Researcher: The target is TusC, a sulfurtransferase complex subunit from Gammaproteobacteria.

Target sequence: MTYSICIISTKSPYRGYSAKEALDTVMTSSSYNISTNLLLMGDGVYQIVAAQSPEQLSRKNLAALFKSLPLYGIEKVYVDETSLTERNLNAEQLLPNHEILTTAQLQTLLNKHNRILSF

Starting binder: NRVARGKRLAILWALTALQLMAGKTIAEREAIVDEYSAGFKAKFDPNDPDDREVIEKADRLFGHVRNEIN

Co-folded model of the target and the binder:
Amino acid sequence: MTYSICIISTKSPYRGYSAKEALDTVMTSSSYNISTNLLLMGDGVYQIVAAQSPEQLSRKNLAALFKSLPLYGIEKVYVDETSLTERNLNAEQLLPNHEILTTAQLQTLLNKHNRILSF
Amino acid sequence: NRVARGKRLAILWALTALQLMAGKTIAEREAIVDEYSAGFKAKFDPNDPDDREVIEKADRLFGHVRNEIN
């Protein structure tokens, strides 16, 4: 199976525009029938961490966007295992509808895309 | 919402530029990104605060696309 675009999102959800902009791009791309996948790497893995303390109100808005992705035809979000391990995060801490990839699986996924766009 | 529509259009123009880069030389890729960035922004008024917000989003998106030239 070959996909059109893989969006790689690498930034923490706590600062700047990048996390929201990557999600906007994925949702817009999929809405126009461009076969699109989202991969979280580096600090981007924090975007999919489930609810913590209530002090992170902006995280609630982002979590709602992730939970809405199946409505846009995006059934799961890919997550870099190495990035999780380096940050002492595990699968139980993540929002539903994700798939964690080893480095080899990540390389295989990327090779199935015509274009890559990093945020 | 006019701003939201403009931002979606910026995404679509950036994705179009990214797709057109396939199989092109580095020089051709630079020209495509320059043409699409300038062409998109020309449709908006930088003195209008709402259009300015769209222009700024477009600049960020085309920056990401430009990083993929190499």

Modeller: Every structure and effect described here is predicted by computation, not measured.

Researcher: How does L15->V/H64->I change affinity for the target?

Modeller: It is predicted to lower it sharply. In the binder's first helix, L15 rests against target T25 and S29; the shorter valine meets I5 instead. In helix 3, I64 touches target L117 and F119 but cannot make histidine's hydrogen bond to the S118 backbone. Either loss could be responsible.

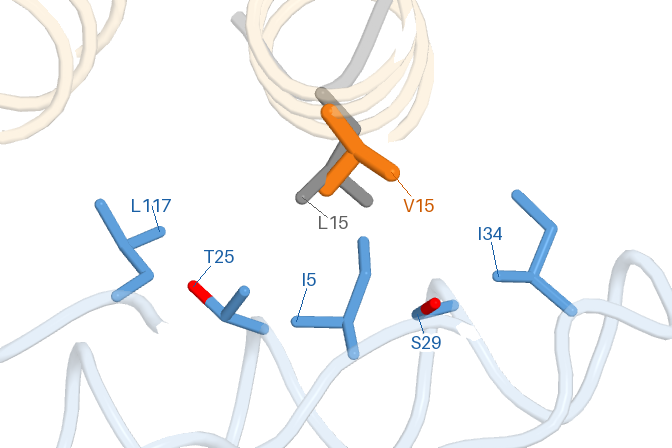
L15->V, with the old side chain gray, the new one orange, and target residues including I5, T25 and S29 blue. These views use one predicted model apiece and draw its polar contacts as dashes; the text follows the consensus of the predictions, so the two can differ.

Researcher: Should L18->E/K57->D go into affinity maturation?

Modeller: No; predicted binding collapses, with no reliable placement. Binder L18 lay against target I5, R115 and L117, while K57 in helix 3 formed salt bridges with target E21 and D24. One new carboxylate would face a largely nonpolar patch and the other two acids, both probably unfavorable.

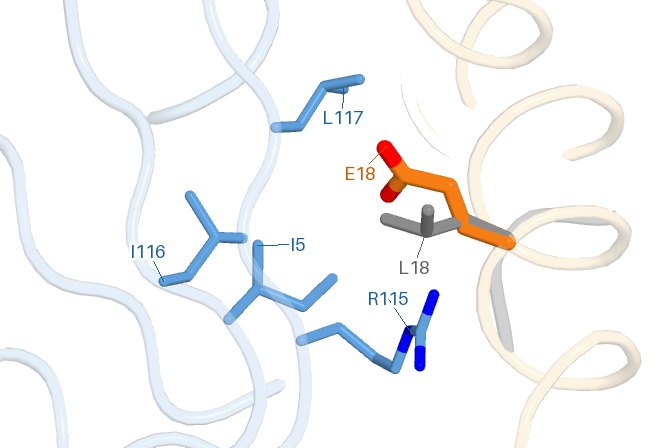
L18->E laid onto the baseline pose, beside target I5, R115 and L117.

Researcher: Verdict on R29->K/H64->R?

Modeller: Detrimental, as modelled. In helix 2, lysine removes a like-charge approach to target R115. Binder R64 stays against target F119 but trades the S118 backbone hydrogen bond for one to S18. That trade may be the cost.

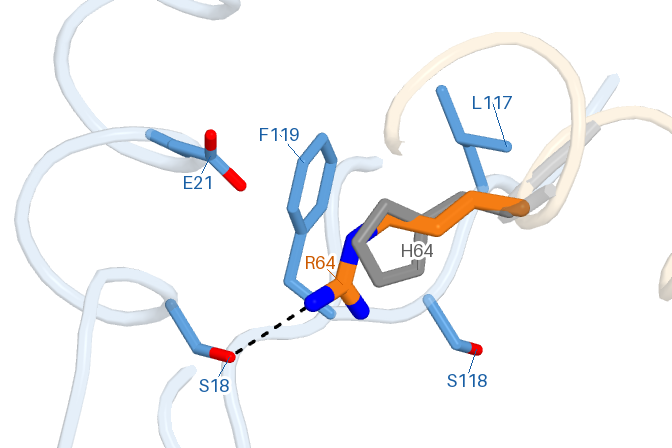
H64->R near target S18, S118 and F119.

Researcher: What does L12->Y/L18->F do to affinity?

Modeller: It raises predicted affinity, and this mutant becomes the baseline. Binder Y12 keeps target Y32 but leaves T28. F18 lies along target R115, I116 and L117, with a backbone hydrogen bond to R115, which binder A22 now touches too. The broad ring may suit this strand, offsetting lost contacts such as binder H64's bond to target S118, though neither mutation is isolated.

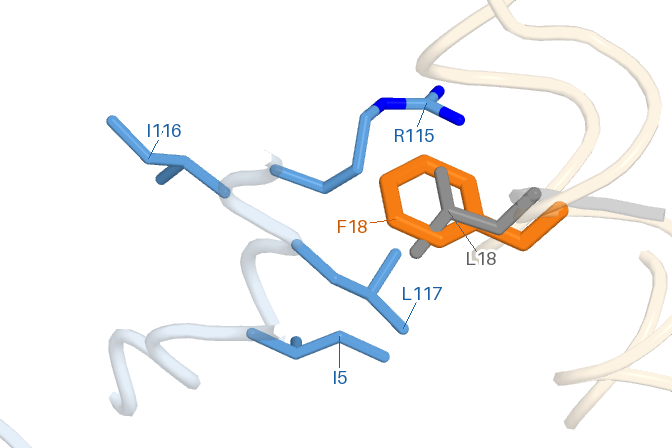
L18->F beside target I5, R115, I116 and L117.

Researcher: Should R8->Y/I11->A be carried forward?

Modeller: No; it badly undermines modelled binding. In helix 1, R8 only grazed target T28, whereas tyrosine contacts T28 and Y32 and hydrogen-bonds to S31. Binder I11 covered target D24, T25 and T28; alanine reaches only T28. That lost coverage may outweigh the added contacts.

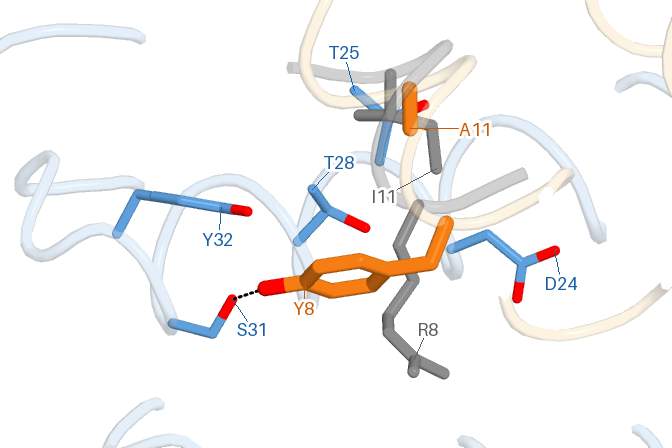
R8->Y/I11->A with target D24, T25, T28, S31 and Y32.

Researcher: Verdict on A22->L/K57->A?

Modeller: Beneficial in the prediction, so both join the baseline. Loop residue 22 still meets target R115, now with more nonpolar surface. A57 gives up lysine's salt bridge to target D24, so that bridge appears dispensable. Binder F18 and L61 regain target I5 and F119 respectively, suggesting a snugger fit.

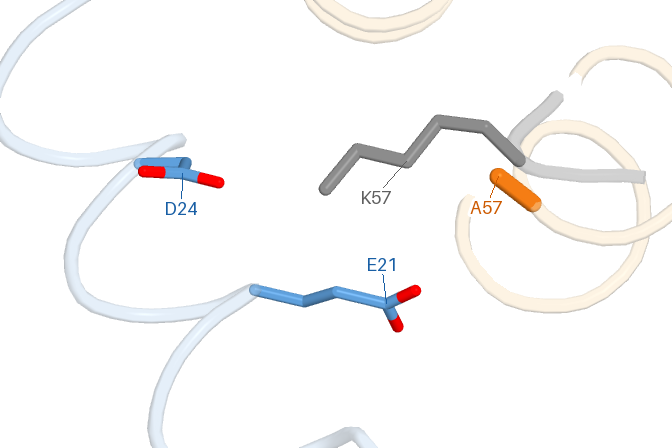
K57->A near target E21 and D24.

Researcher: How does I11->N/H64->I change affinity?

Modeller: A steep fall is predicted. Binder N11 hydrogen-bonds to target T25 and keeps T28 but loses D24. I64 adds target L117, yet binder E68 loses its bond to the target's S118 backbone, and binder Q19 leaves target S4 and I5. The damage seems to spread beyond the mutated sites.

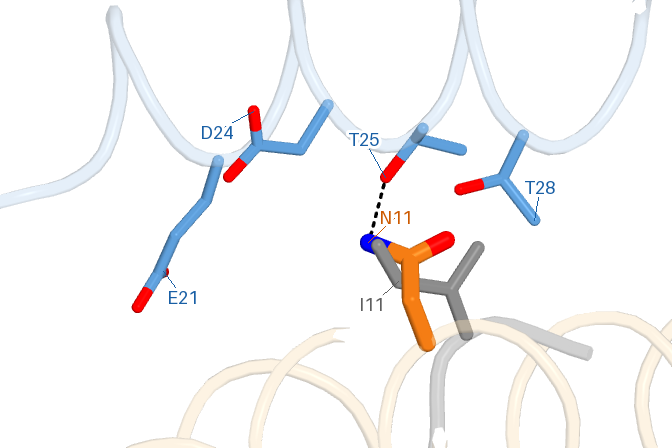
I11->N beside target D24, T25 and T28.

Researcher: Is I11->L/A57->V worth keeping?

Modeller: No; computed binding is far poorer, and the binder's position becomes uncertain. I11 fitted against target D24, T25 and T28, while A57 merely brushed target E21. Side-chain shape may matter, but the contacts don't explain so large an effect from such mild mutations.

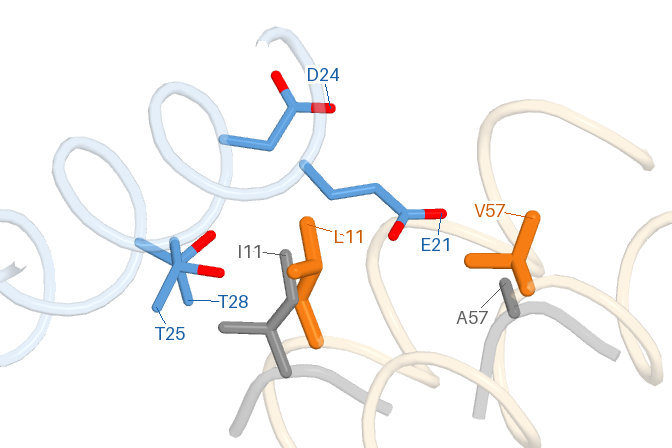
I11->L/A57->V with target E21, D24, T25 and T28.

Researcher: Verdict on R60->W/V65->Y?

Modeller: Strongly detrimental in the prediction, leaving no dependable pose. In helix 3, R60 lay against target Y17 and formed a salt bridge with E21, which tryptophan cannot replace. Binder V65 hardly reached target L117, and a tyrosine there might crowd the helix's surroundings.

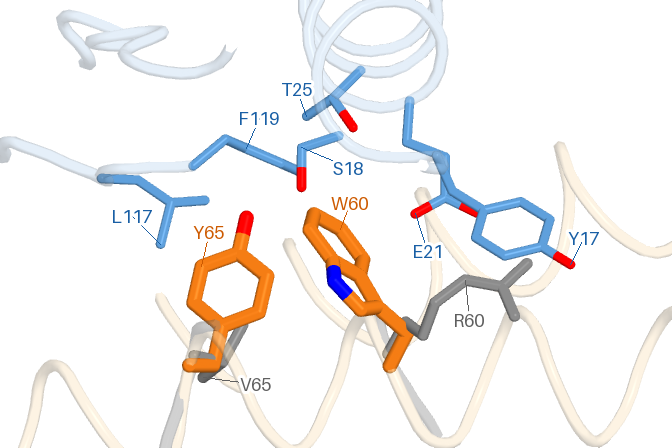
R60->W/V65->Y overlaid on the baseline pose, with target Y17, E21 and L117.

Researcher: What happens to affinity with H64->I/V65->W?

Modeller: It is expected to drop greatly, and no clear docking emerges. Binder H64 sat against target F119, with V65 at the edge of target L117. Losing histidine's flat, polar ring or adding tryptophan's bulk could spoil the fit along that strand.

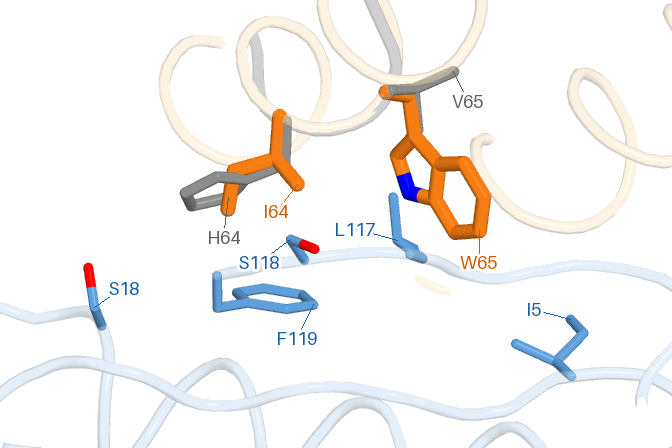
H64->I/V65->W placed on the baseline pose, near target L117, S118 and F119.

Researcher: Should Y12->N/E68->K go into affinity maturation?

Modeller: No; predicted binding suffers severely, and the new contacts cannot be trusted. Asparagine removes the ring that met target Y32. Binder E68, late in helix 3, touched target L117 and hydrogen-bonded to the S118 backbone. Lysine's side chain cannot accept such a bond, which may contribute.

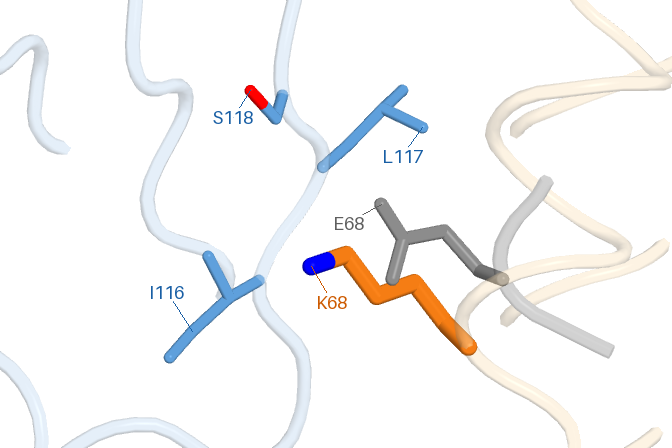
E68->K beside target I116, L117 and S118.

Researcher: Verdict on Y12->F/R60->I?

Modeller: Highly detrimental as computed, with no settled arrangement. Phenylalanine retains a ring for target Y32, whereas isoleucine lacks the reach and charge that R60 offered target Y17 and E21. That makes R60->I the likelier cause.

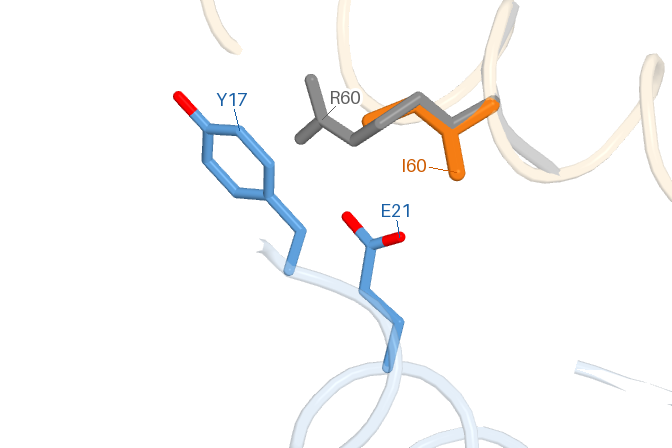
R60->I superimposed on the baseline pose, with target Y17 and E21.

Researcher: How does F18->Y/R60->N affect affinity?

Modeller: Predicted affinity plunges, and the pose is unresolved. Tyrosine adds a hydroxyl where binder F18 met target I5, R115 and L117, and burying it could be costly. Short, neutral asparagine also forfeits the salt bridge to target E21, so the hydroxyl cannot be blamed separately.

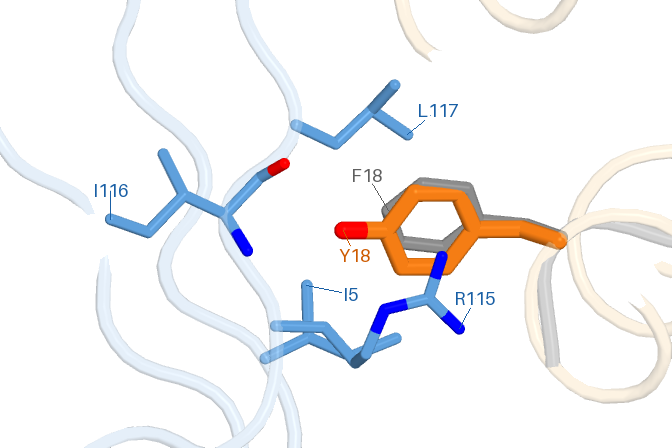
F18->Y laid onto the baseline pose, near target I5, R115 and L117.

Researcher: Should Y12->I/L22->D be carried forward?

Modeller: Optional; modelled binding is about the same, so the baseline stays. I12 still contacts target Y32, suggesting a ring is unnecessary. D22 scarcely meets target R115 despite their opposite charges. Binder L15 and Q19 lose contacts, while F18 gains target I116 and H64 recovers its bond to target S118, perhaps compensating.

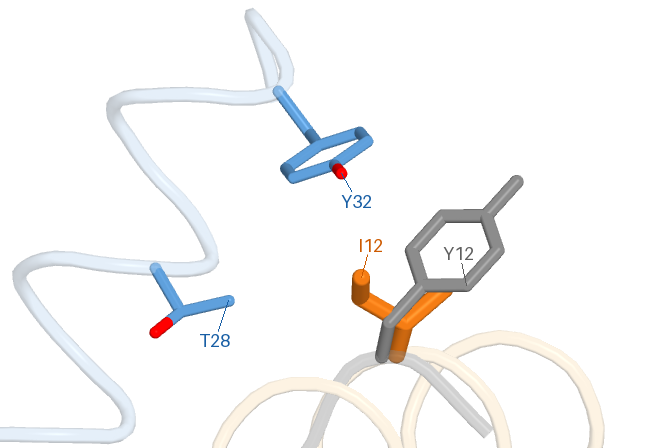
Y12->I beside target T28 and Y32.

Researcher: Verdict on Q19->R/L20->E?

Modeller: Beneficial by prediction, making this the baseline. Near the end of helix 1, Q19 hydrogen-bonded to target S4 and touched I5; arginine instead lies against target Y3, and its flat, charged tip generally suits aromatic rings. Binder F18 also gains target I116. Position 20 has no consistent target contact before or after, so any contribution is probably indirect.

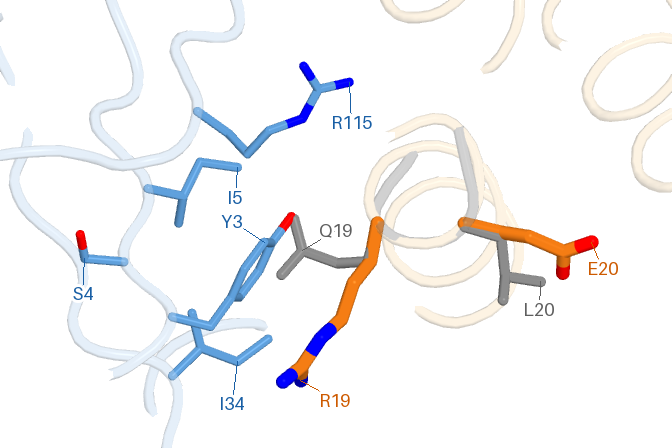
Q19->R/L20->E with target Y3, S4 and I5.

Researcher: How does I11->S/L61->I change affinity?

Modeller: Predicted affinity is essentially unchanged, and neither mutation is kept. Binder S11 loses target D24 but still touches T25 and T28, adding a hydrogen bond to T25. In helix 3, residue 61 switches from target F119 to E21. A small polar residue thus seems tolerable at 11, at least in this pairing.

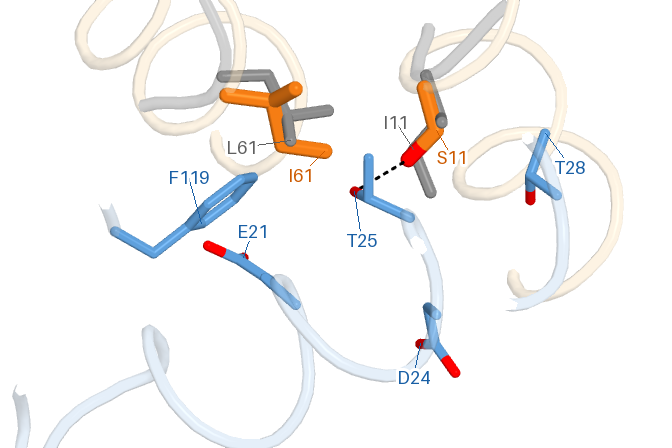
I11->S/L61->I with target E21, T25, T28 and F119.

Researcher: Should L15->R/F18->D be adopted?

Modeller: No; binding is predicted to be far weaker, with no convincing pose. Arginine puts a long, charged chain where L15 fitted target T25 and S29. Aspartate removes the ring covering target I5 and R115 through L117. Both sites probably prefer nonpolar side chains.

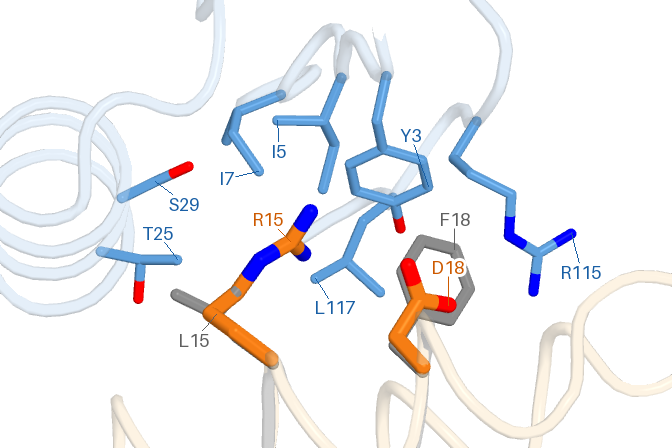
L15->R/F18->D overlaid on the baseline pose, with target I5, T25, S29, R115 and L117.

Researcher: Which design comes out best overall?

Modeller: The one carrying L12->Y/L18->F/Q19->R/L20->E/A22->L/K57->A. It is predicted to bind far better than the start, with a confidently modelled interface.

Its sequence: NRVARGKRLAIYWALTAFREMLGKTIAEREAIVDEYSAGFKAKFDPNDPDDREVIEAADRLFGHVRNEIN

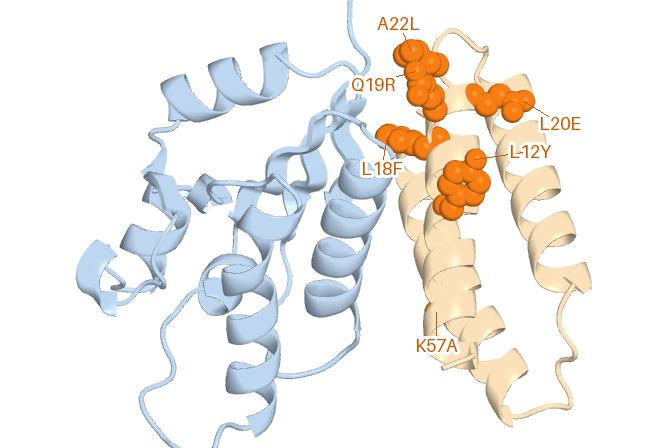
The whole final complex, with the target pale blue, the binder pale orange and the mutated side chains as orange spheres.

Researcher: What does this target want from a binder?

Modeller: The predictions favor mostly nonpolar packing from helix 1: I11 and L15 against the target helix around T25, a hydrophobic or aromatic residue at 12 against target Y32, and F18 across target I5 and R115 through L117. Binder R19 and L22 extend coverage to target Y3. From helix 3, they favor positively charged R60 at target E21, L61 and H64 against target F119, and E68 as a hydrogen-bond acceptor for the target's S118 backbone.

They argue against charge at binder positions 15 and 18, bulky rings at 65, and replacing R60, H64 or E68. Changes at 11 look risky, with serine the tolerated exception. Since the mutations all come in pairs, each single-position preference remains an inference.